Scientist: The target is bacterial thioredoxin, and the site is mostly loops, where an exposed tryptophan and a few aliphatic side chains lie among charged residues. How does a nanobody cover the greasy parts while satisfying the polar groups around them?

The target sequence is: MKVLNQDEIKNVMSSGSGIVYFGAPWCKDCKFAKPILEELEKAYLNINFYDVNVDDSEGVRDEYAIRHIPTIFYLKDGKEIYDRVVEPRSKSSIEEGIKKLM

The starting binder is: EVQLVESGGGLVQPGGSLTLSCAASGFKIYLYNTAWYRQAPGKKRELVAGIDARGSTKYMDSVKGRFTISRDNAKNSVYLQMNSLRAEDTAVYYCATEASYGFDIGKDEDDYDLWGQGTLVTVSS

Computed backbone of the complex, before any changes:
Amino acid sequence: MKVLNQDEIKNVMSSGSGIVYFGAPWCKDCKFAKPILEELEKAYLNINFYDVNVDDSEGVRDEYAIRHIPTIFYLKDGKEIYDRVVEPRSKSSIEEGIKKLM
Amino acid sequence: EVQLVESGGGLVQPGGSLTLSCAASGFKIYLYNTAWYRQAPGKKRELVAGIDARGSTKYMDSVKGRFTISRDNAKNSVYLQMNSLRAEDTAVYYCATEASYGFDIGKDEDDYDLWGQGTLVTVSS
């Protein structure tokens, strides 16, 4: 997945399209979700998959109301077109929002 | 490297005081919930005190009024000030951080993603 810096996060969240993953490498729910997203990226070649490390992106959790990680956004032209998925426990729960981006 | 390192343990007389420190590296501790646990010989590990990402605190009943949890965001550290120490406070003290933030400090040790190595506190005359 493409790792976003602070400026790229603002651009993607305001006008971008794709899936945006907010997480941290030491978070165990993130260790479950991130490999699934990497697998889905290979299956959905026309969808952008973005990676945000919340430890490197100051203020971004408050700006986008991220209370828990991992949190997954589904964006089209900077708009959430599907309810964000929080702490997913299955591949299918992640994949439903990707289908809405197609 | 992502880690928590406790310090400040030692031998102290009943009624004495100690300050435990929990230094975080590789992440910003103030973004998450942090707790102190302790384990006495032959006992289950128990929650002592917690501080959430908002700064709200929680204490076990037996330490209320004696222990204070605090956080210094600039030093990326959480502290446990222990006053009026008793023999039953003798334990290995661990700090732990969970990835969630909010109002719910986790009570189950399985909720915590990262643990320090522990620091021994002995209260003995």

Colleague: All the structures and outcomes here are computed, and none is measured. Numbering runs sequentially along each chain, without an antibody scheme. Initially, binder Val2, Phe27, Tyr32, Thr97, Ala99 and Asp113 surround target Trp26, while binder Tyr101 lies against target Arg61, Ile66 and Arg67.

Scientist: Each step alters the current lead, the best binder so far. What does p.Tyr32Gly do in CDR1?

Colleague: It is predicted to destabilize the complex severely. The tyrosine packs against target Trp26 and Asp55 and hydrogen-bonds to Asp55. Glycine has no side chain for either job, and no reliable binding arrangement emerges.

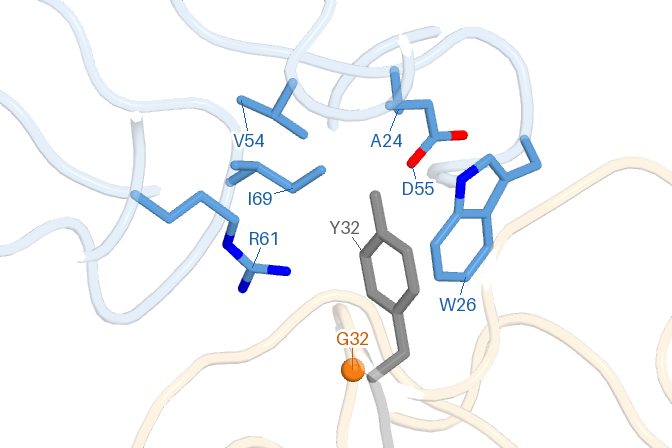
Binder p.Tyr32Gly near target Trp26 and Asp55, with the old side chain gray, the new residue orange and target residues blue. Here and below, any dashes link polar atoms that lie close in one sampled model; the discussion ignores those that don't recur across predictions.

Scientist: And p.Asp113Val, in CDR3?

Colleague: It comes out far behind in the prediction. The aspartate touches target Trp26 and Lys28 and hydrogen-bonds to the latter's backbone. Valine's side chain cannot make that bond, which may be why the binder's placement becomes uncertain.

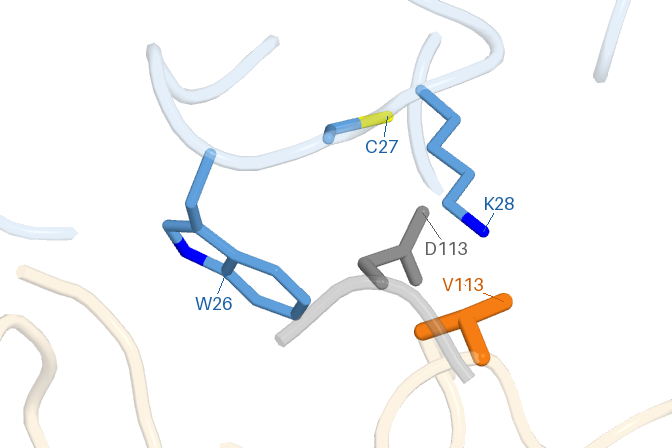
Binder p.Asp113Val beside target Trp26, Cys27 and Lys28.

Scientist: What about p.Ala99Ile, in the same loop?

Colleague: That variant is predicted to bind much worse. Alanine's methyl group sits against target Trp26, Cys27 and Ile69. With isoleucine there is no dependable model of the complex, suggesting too little room.

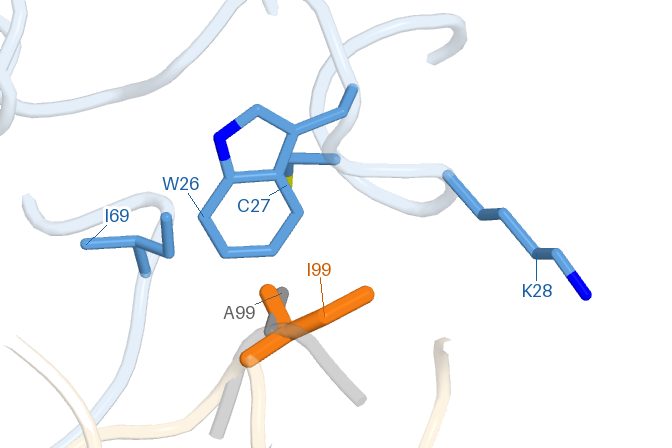
Binder p.Ala99Ile among target Trp26, Cys27 and Ile69.

Scientist: How does p.Tyr32Ile fare?

Colleague: The modelled interface deteriorates sharply, leaving no trustworthy pose. Isoleucine is hydrophobic, but apparently cannot replace a flat ring against target Trp26 and a hydrogen bond to target Asp55.

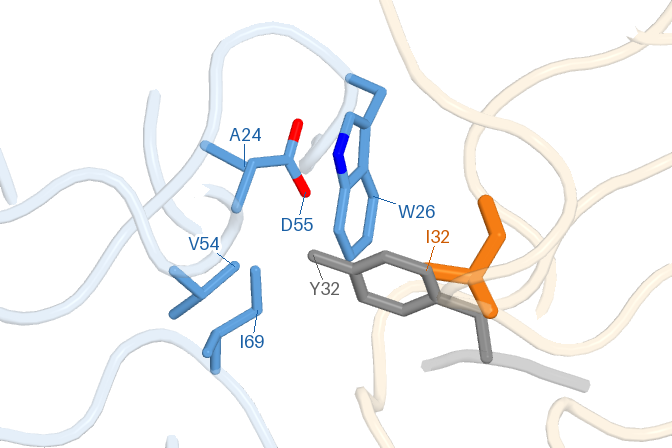
Binder p.Tyr32Ile near target Trp26, Val54 and Asp55.

Scientist: What happens with p.Tyr101Gly, in CDR3?

Colleague: Predicted binding is about unchanged, so the current lead stays. Tyrosine's packing disappears, along with its hydrogen bonds to the backbones of target Ile66 and Arg67, and glycine only grazes target His68. Binder Ser100 may compensate: it gains a hydrogen bond to target Asp29 and now bonds to His68 through its own backbone.

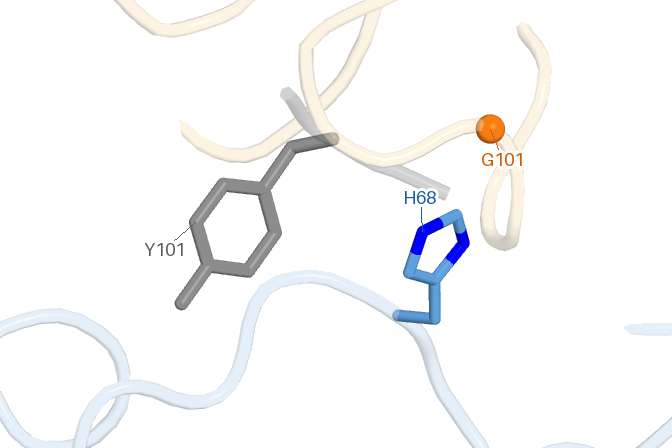
Binder p.Tyr101Gly near target His68, with the old binder laid onto the new pose.

Scientist: And p.Ala99Phe?

Colleague: It is predicted to destabilize the complex greatly. The space between target Trp26, Cys27 and Ile69 probably cannot hold a phenyl ring, and the binder finds no convincing position.

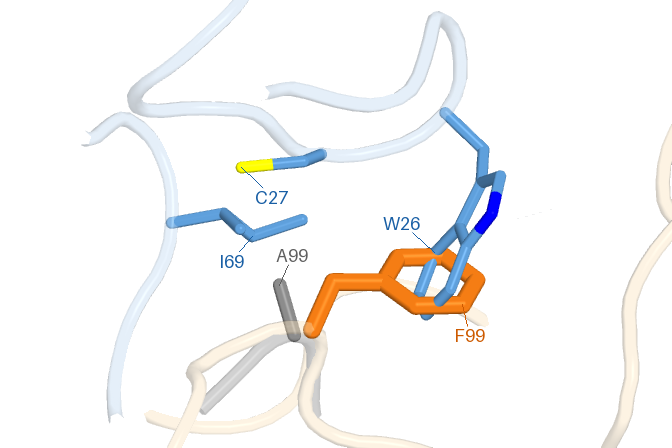
Binder p.Ala99Phe laid onto the earlier pose, beside target Trp26, Cys27 and Ile69.

Scientist: What does p.Tyr101Met do?

Colleague: The modelled interface improves, and this becomes the current lead. Methionine gives up the hydrogen bond to target Ile66, but keeps tyrosine's packing partners and the backbone pairing with target Arg67, and also reaches target Val54 and Ile69. A flexible, nonpolar chain may follow this surface better than a rigid ring.

Elsewhere, binder Gly102 pairs with the backbone of target Arg67, and binder Lys28 gains contacts with target Asp55 and Ser57. Binder Leu31, Thr97 and Asp110 lose interactions with target Arg61, Trp26 and Lys28, respectively.

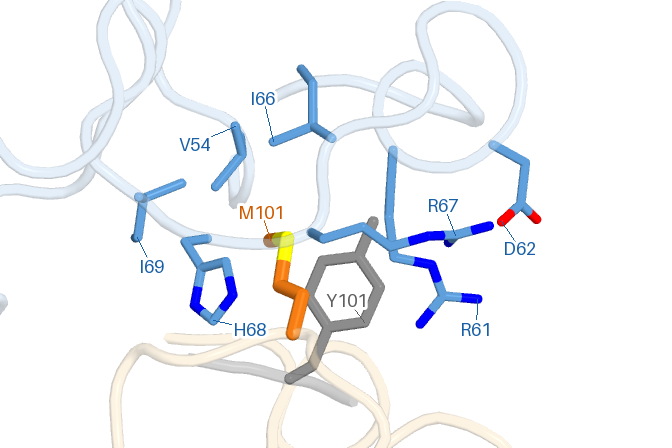
Binder p.Tyr101Met among target Val54, Arg61, Ile66, Arg67 and Ile69.

Scientist: What about p.Leu31Ile, in CDR1?

Colleague: It comes out level in the prediction and is not kept. Both isomers merely brush target Val54, Asp55 and Arg61, and binder Lys28 stops packing against Asp55 at no evident cost.

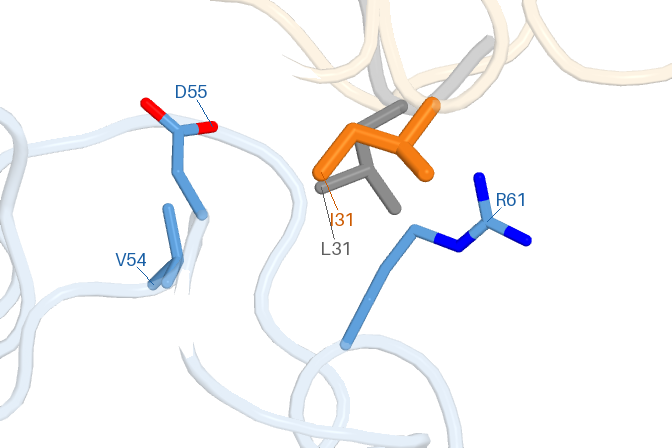
Binder p.Leu31Ile near target Val54, Asp55 and Arg61.

Scientist: And p.Asp113Lys?

Colleague: It is predicted to bind far worse, with no settled pose. Lysine's side chain cannot accept a hydrogen bond from the backbone of target Lys28, and its positive charge may also repel that residue.

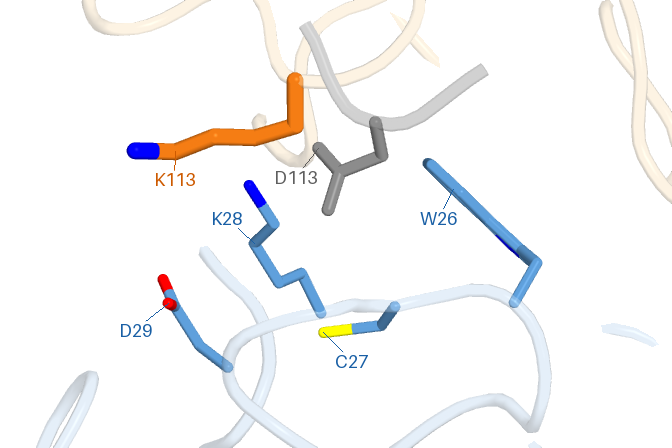
Binder p.Asp113Lys beside target Trp26, Lys28 and Asp29.

Scientist: How does p.Phe27Leu fare, in CDR1?

Colleague: It comes out ahead in the prediction and joins Met101 in the current lead. Leucine rests against target Trp26, as phenylalanine does. The gains lie elsewhere: the backbones of binder Lys28, Tyr30 and Asp110 form hydrogen bonds to target Asp55, Arg61 and Lys28, respectively. Perhaps the smaller side chain lets the loops settle closer.

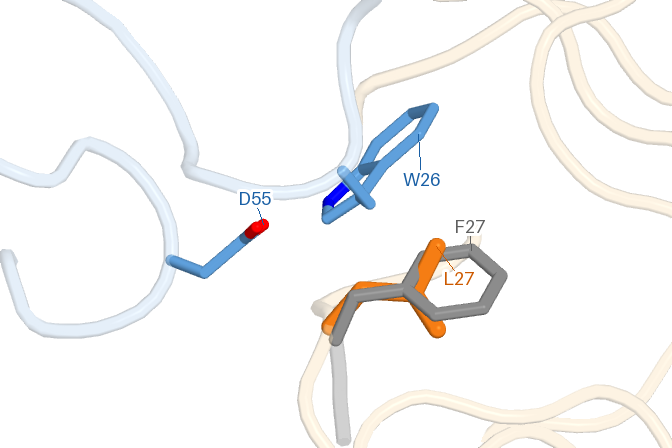
Binder p.Phe27Leu near target Trp26 and Asp55.

Scientist: What happens with p.Phe103Glu, in CDR3?

Colleague: The modelled interface is about as good as before, and the change is dropped. Phenylalanine lies against target Arg67, whereas glutamate makes no lasting contact despite its complementary charge. Binder Tyr30 also loses its bond to target Arg61, so both interactions seem dispensable.

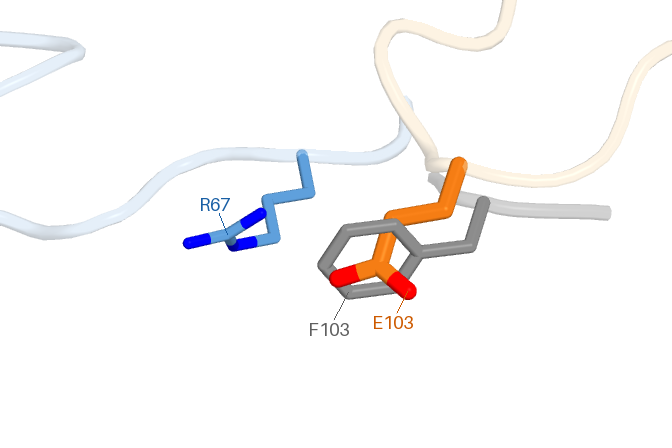
Binder p.Phe103Glu near target Arg67.

Scientist: What about p.Leu27Trp, p.Tyr112His and p.Asp113Glu together?

Colleague: They are predicted to destabilize the complex strongly. In the current lead, binder Leu27 touches target Trp26, while binder Tyr112 and Asp113 hydrogen-bond to target Lys28. The variant cannot be placed reliably. Tryptophan may crowd the site, or glutamate may overreach, but this step cannot apportion blame.

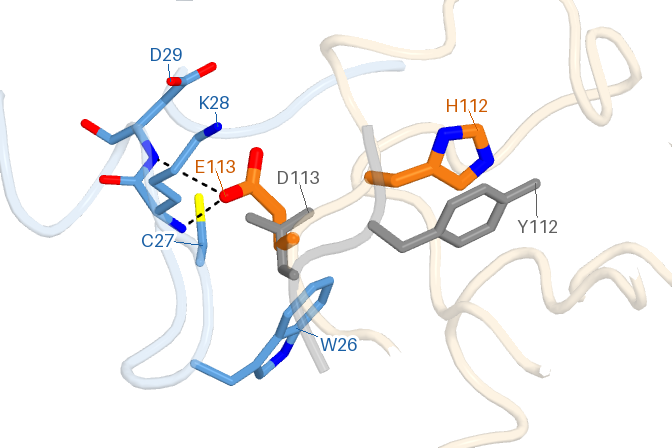
Binder p.Asp113Glu and p.Tyr112His near target Trp26, Cys27, Lys28 and Asp29.

Scientist: And p.Ala99Val?

Colleague: It falls far behind in the prediction, with no credible docking arrangement. Like isoleucine and phenylalanine, even valine seems too large for alanine's niche against target Trp26, Cys27 and Ile69.

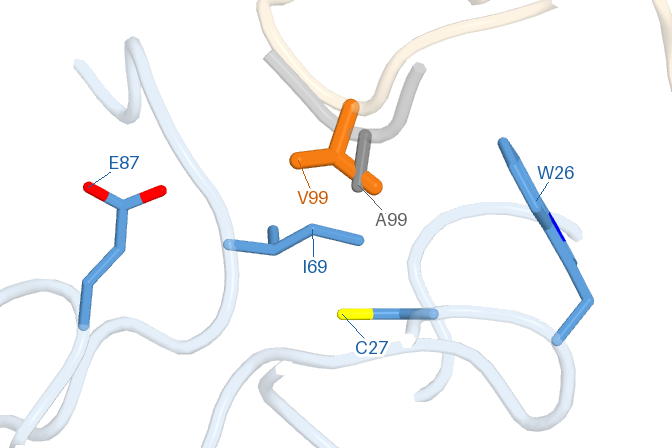
Binder p.Ala99Val among target Trp26, Cys27 and Ile69.

Scientist: What does p.Met101Phe do?

Colleague: The modelled interface deteriorates greatly. The ring keeps methionine's contacts and adds target Val54, His68 and Ile69, which methionine does not pack against in the current lead. However, binder Lys28 loses hydrogen bonds to target Asp55 and Ser57, and the backbone bond to target Arg61 passes from binder Tyr30 to Leu31. A rigid ring lacking tyrosine's hydrogen bond might disturb CDR1 without compensation, but the contacts do not fully explain so large a drop.

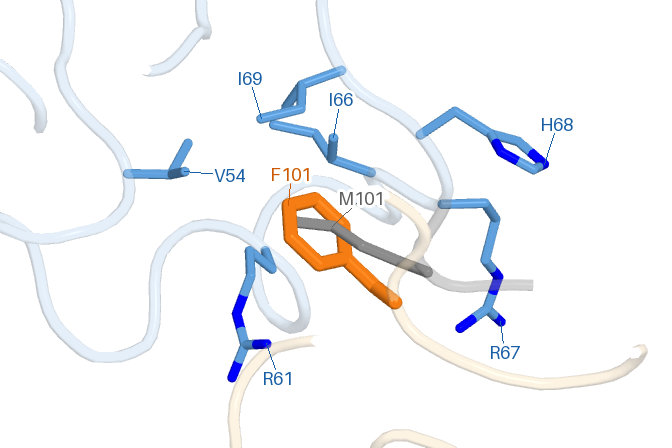
Binder p.Met101Phe among target Val54, Arg61, Arg67, His68 and Ile69.

Scientist: How about p.Ala53Val in CDR2, with p.Phe103Tyr and p.Asp110Pro?

Colleague: The combination is predicted to bind much worse. Binder Val53 presses closer to target Arg61, Tyr103 trades target Arg67 for His68, and binder Asp111 gains a salt bridge to target Lys28. But Pro110 loses the backbone bond to that lysine, binder Met101 leaves target Ile66, and binder Tyr30 loses its bond to Arg61. Proline may distort CDR3, though its effect is not isolated.

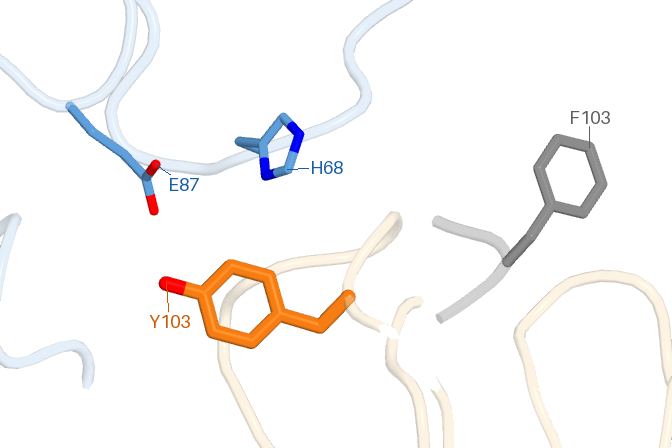
Binder p.Phe103Tyr near target His68 and Glu87, with the old binder laid onto the new pose.

Scientist: And p.Leu31Ile with p.Phe103Lys and p.Asp110Ser?

Colleague: Together they are predicted to stabilize the complex, and all are kept. Binder Ile31 adds target Asp55 to leucine's packing on Val54 and Arg61. Binder Lys103 lets go of target Arg67, while Ser110 preserves the backbone bond to target Lys28. Binder Tyr32 now reaches target Val54, and binder Lys28 exchanges its links to target Ser57 and Glu58 for a hydrogen bond to Asp55's backbone. Binder Tyr30 loses its bond to target Arg61. Closer CDR1 packing may help, but p.Leu31Ile alone is neutral in an earlier lead, so no single change earns the credit.

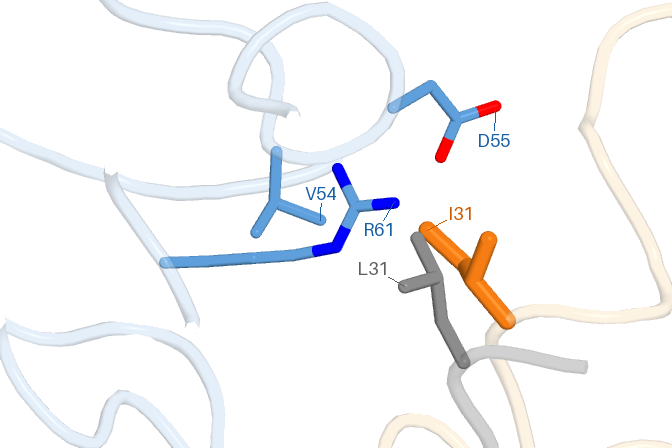
Binder p.Leu31Ile beside target Val54, Asp55 and Arg61.

Scientist: Which design is best overall?

Colleague: The one carrying p.Phe27Leu, p.Leu31Ile, p.Tyr101Met, p.Phe103Lys and p.Asp110Ser. It is predicted to bind far better than the starting design, and its interface is modelled with confidence.

Its sequence is: EVQLVESGGGLVQPGGSLTLSCAASGLKIYIYNTAWYRQAPGKKRELVAGIDARGSTKYMDSVKGRFTISRDNAKNSVYLQMNSLRAEDTAVYYCATEASMGKDIGKDESDYDLWGQGTLVTVSS

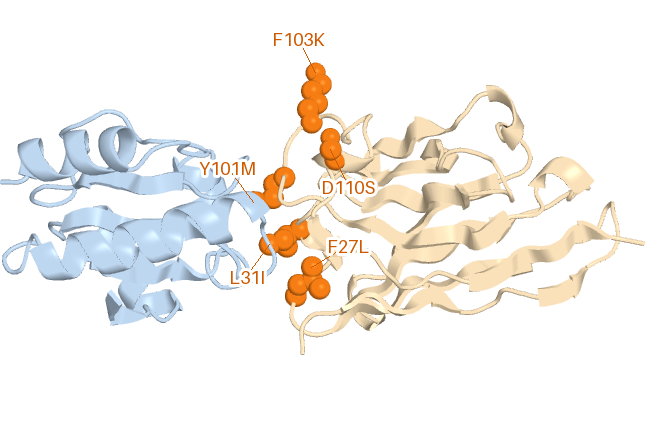
The final complex, with the target pale blue, the binder pale orange and side chains that differ from the start as orange spheres.

Scientist: So what does this target want from a binder?

Colleague: The predictions favor a close-fitting collar around target Trp26. On the binder, that means leucine at 27, tyrosine at 32 to pack and bond to target Asp55, tiny alanine at 99, and aspartate at 113 to engage the backbone of target Lys28. They also favor flexible methionine at binder position 101, its backbone paired with target Arg67, while position 103 tolerates either charge.

They disfavor enlarging binder Ala99, replacing Tyr32 with glycine or isoleucine, making position 113 hydrophobic or positive, and putting phenylalanine at 101, where touching more of the target still yields a worse predicted complex.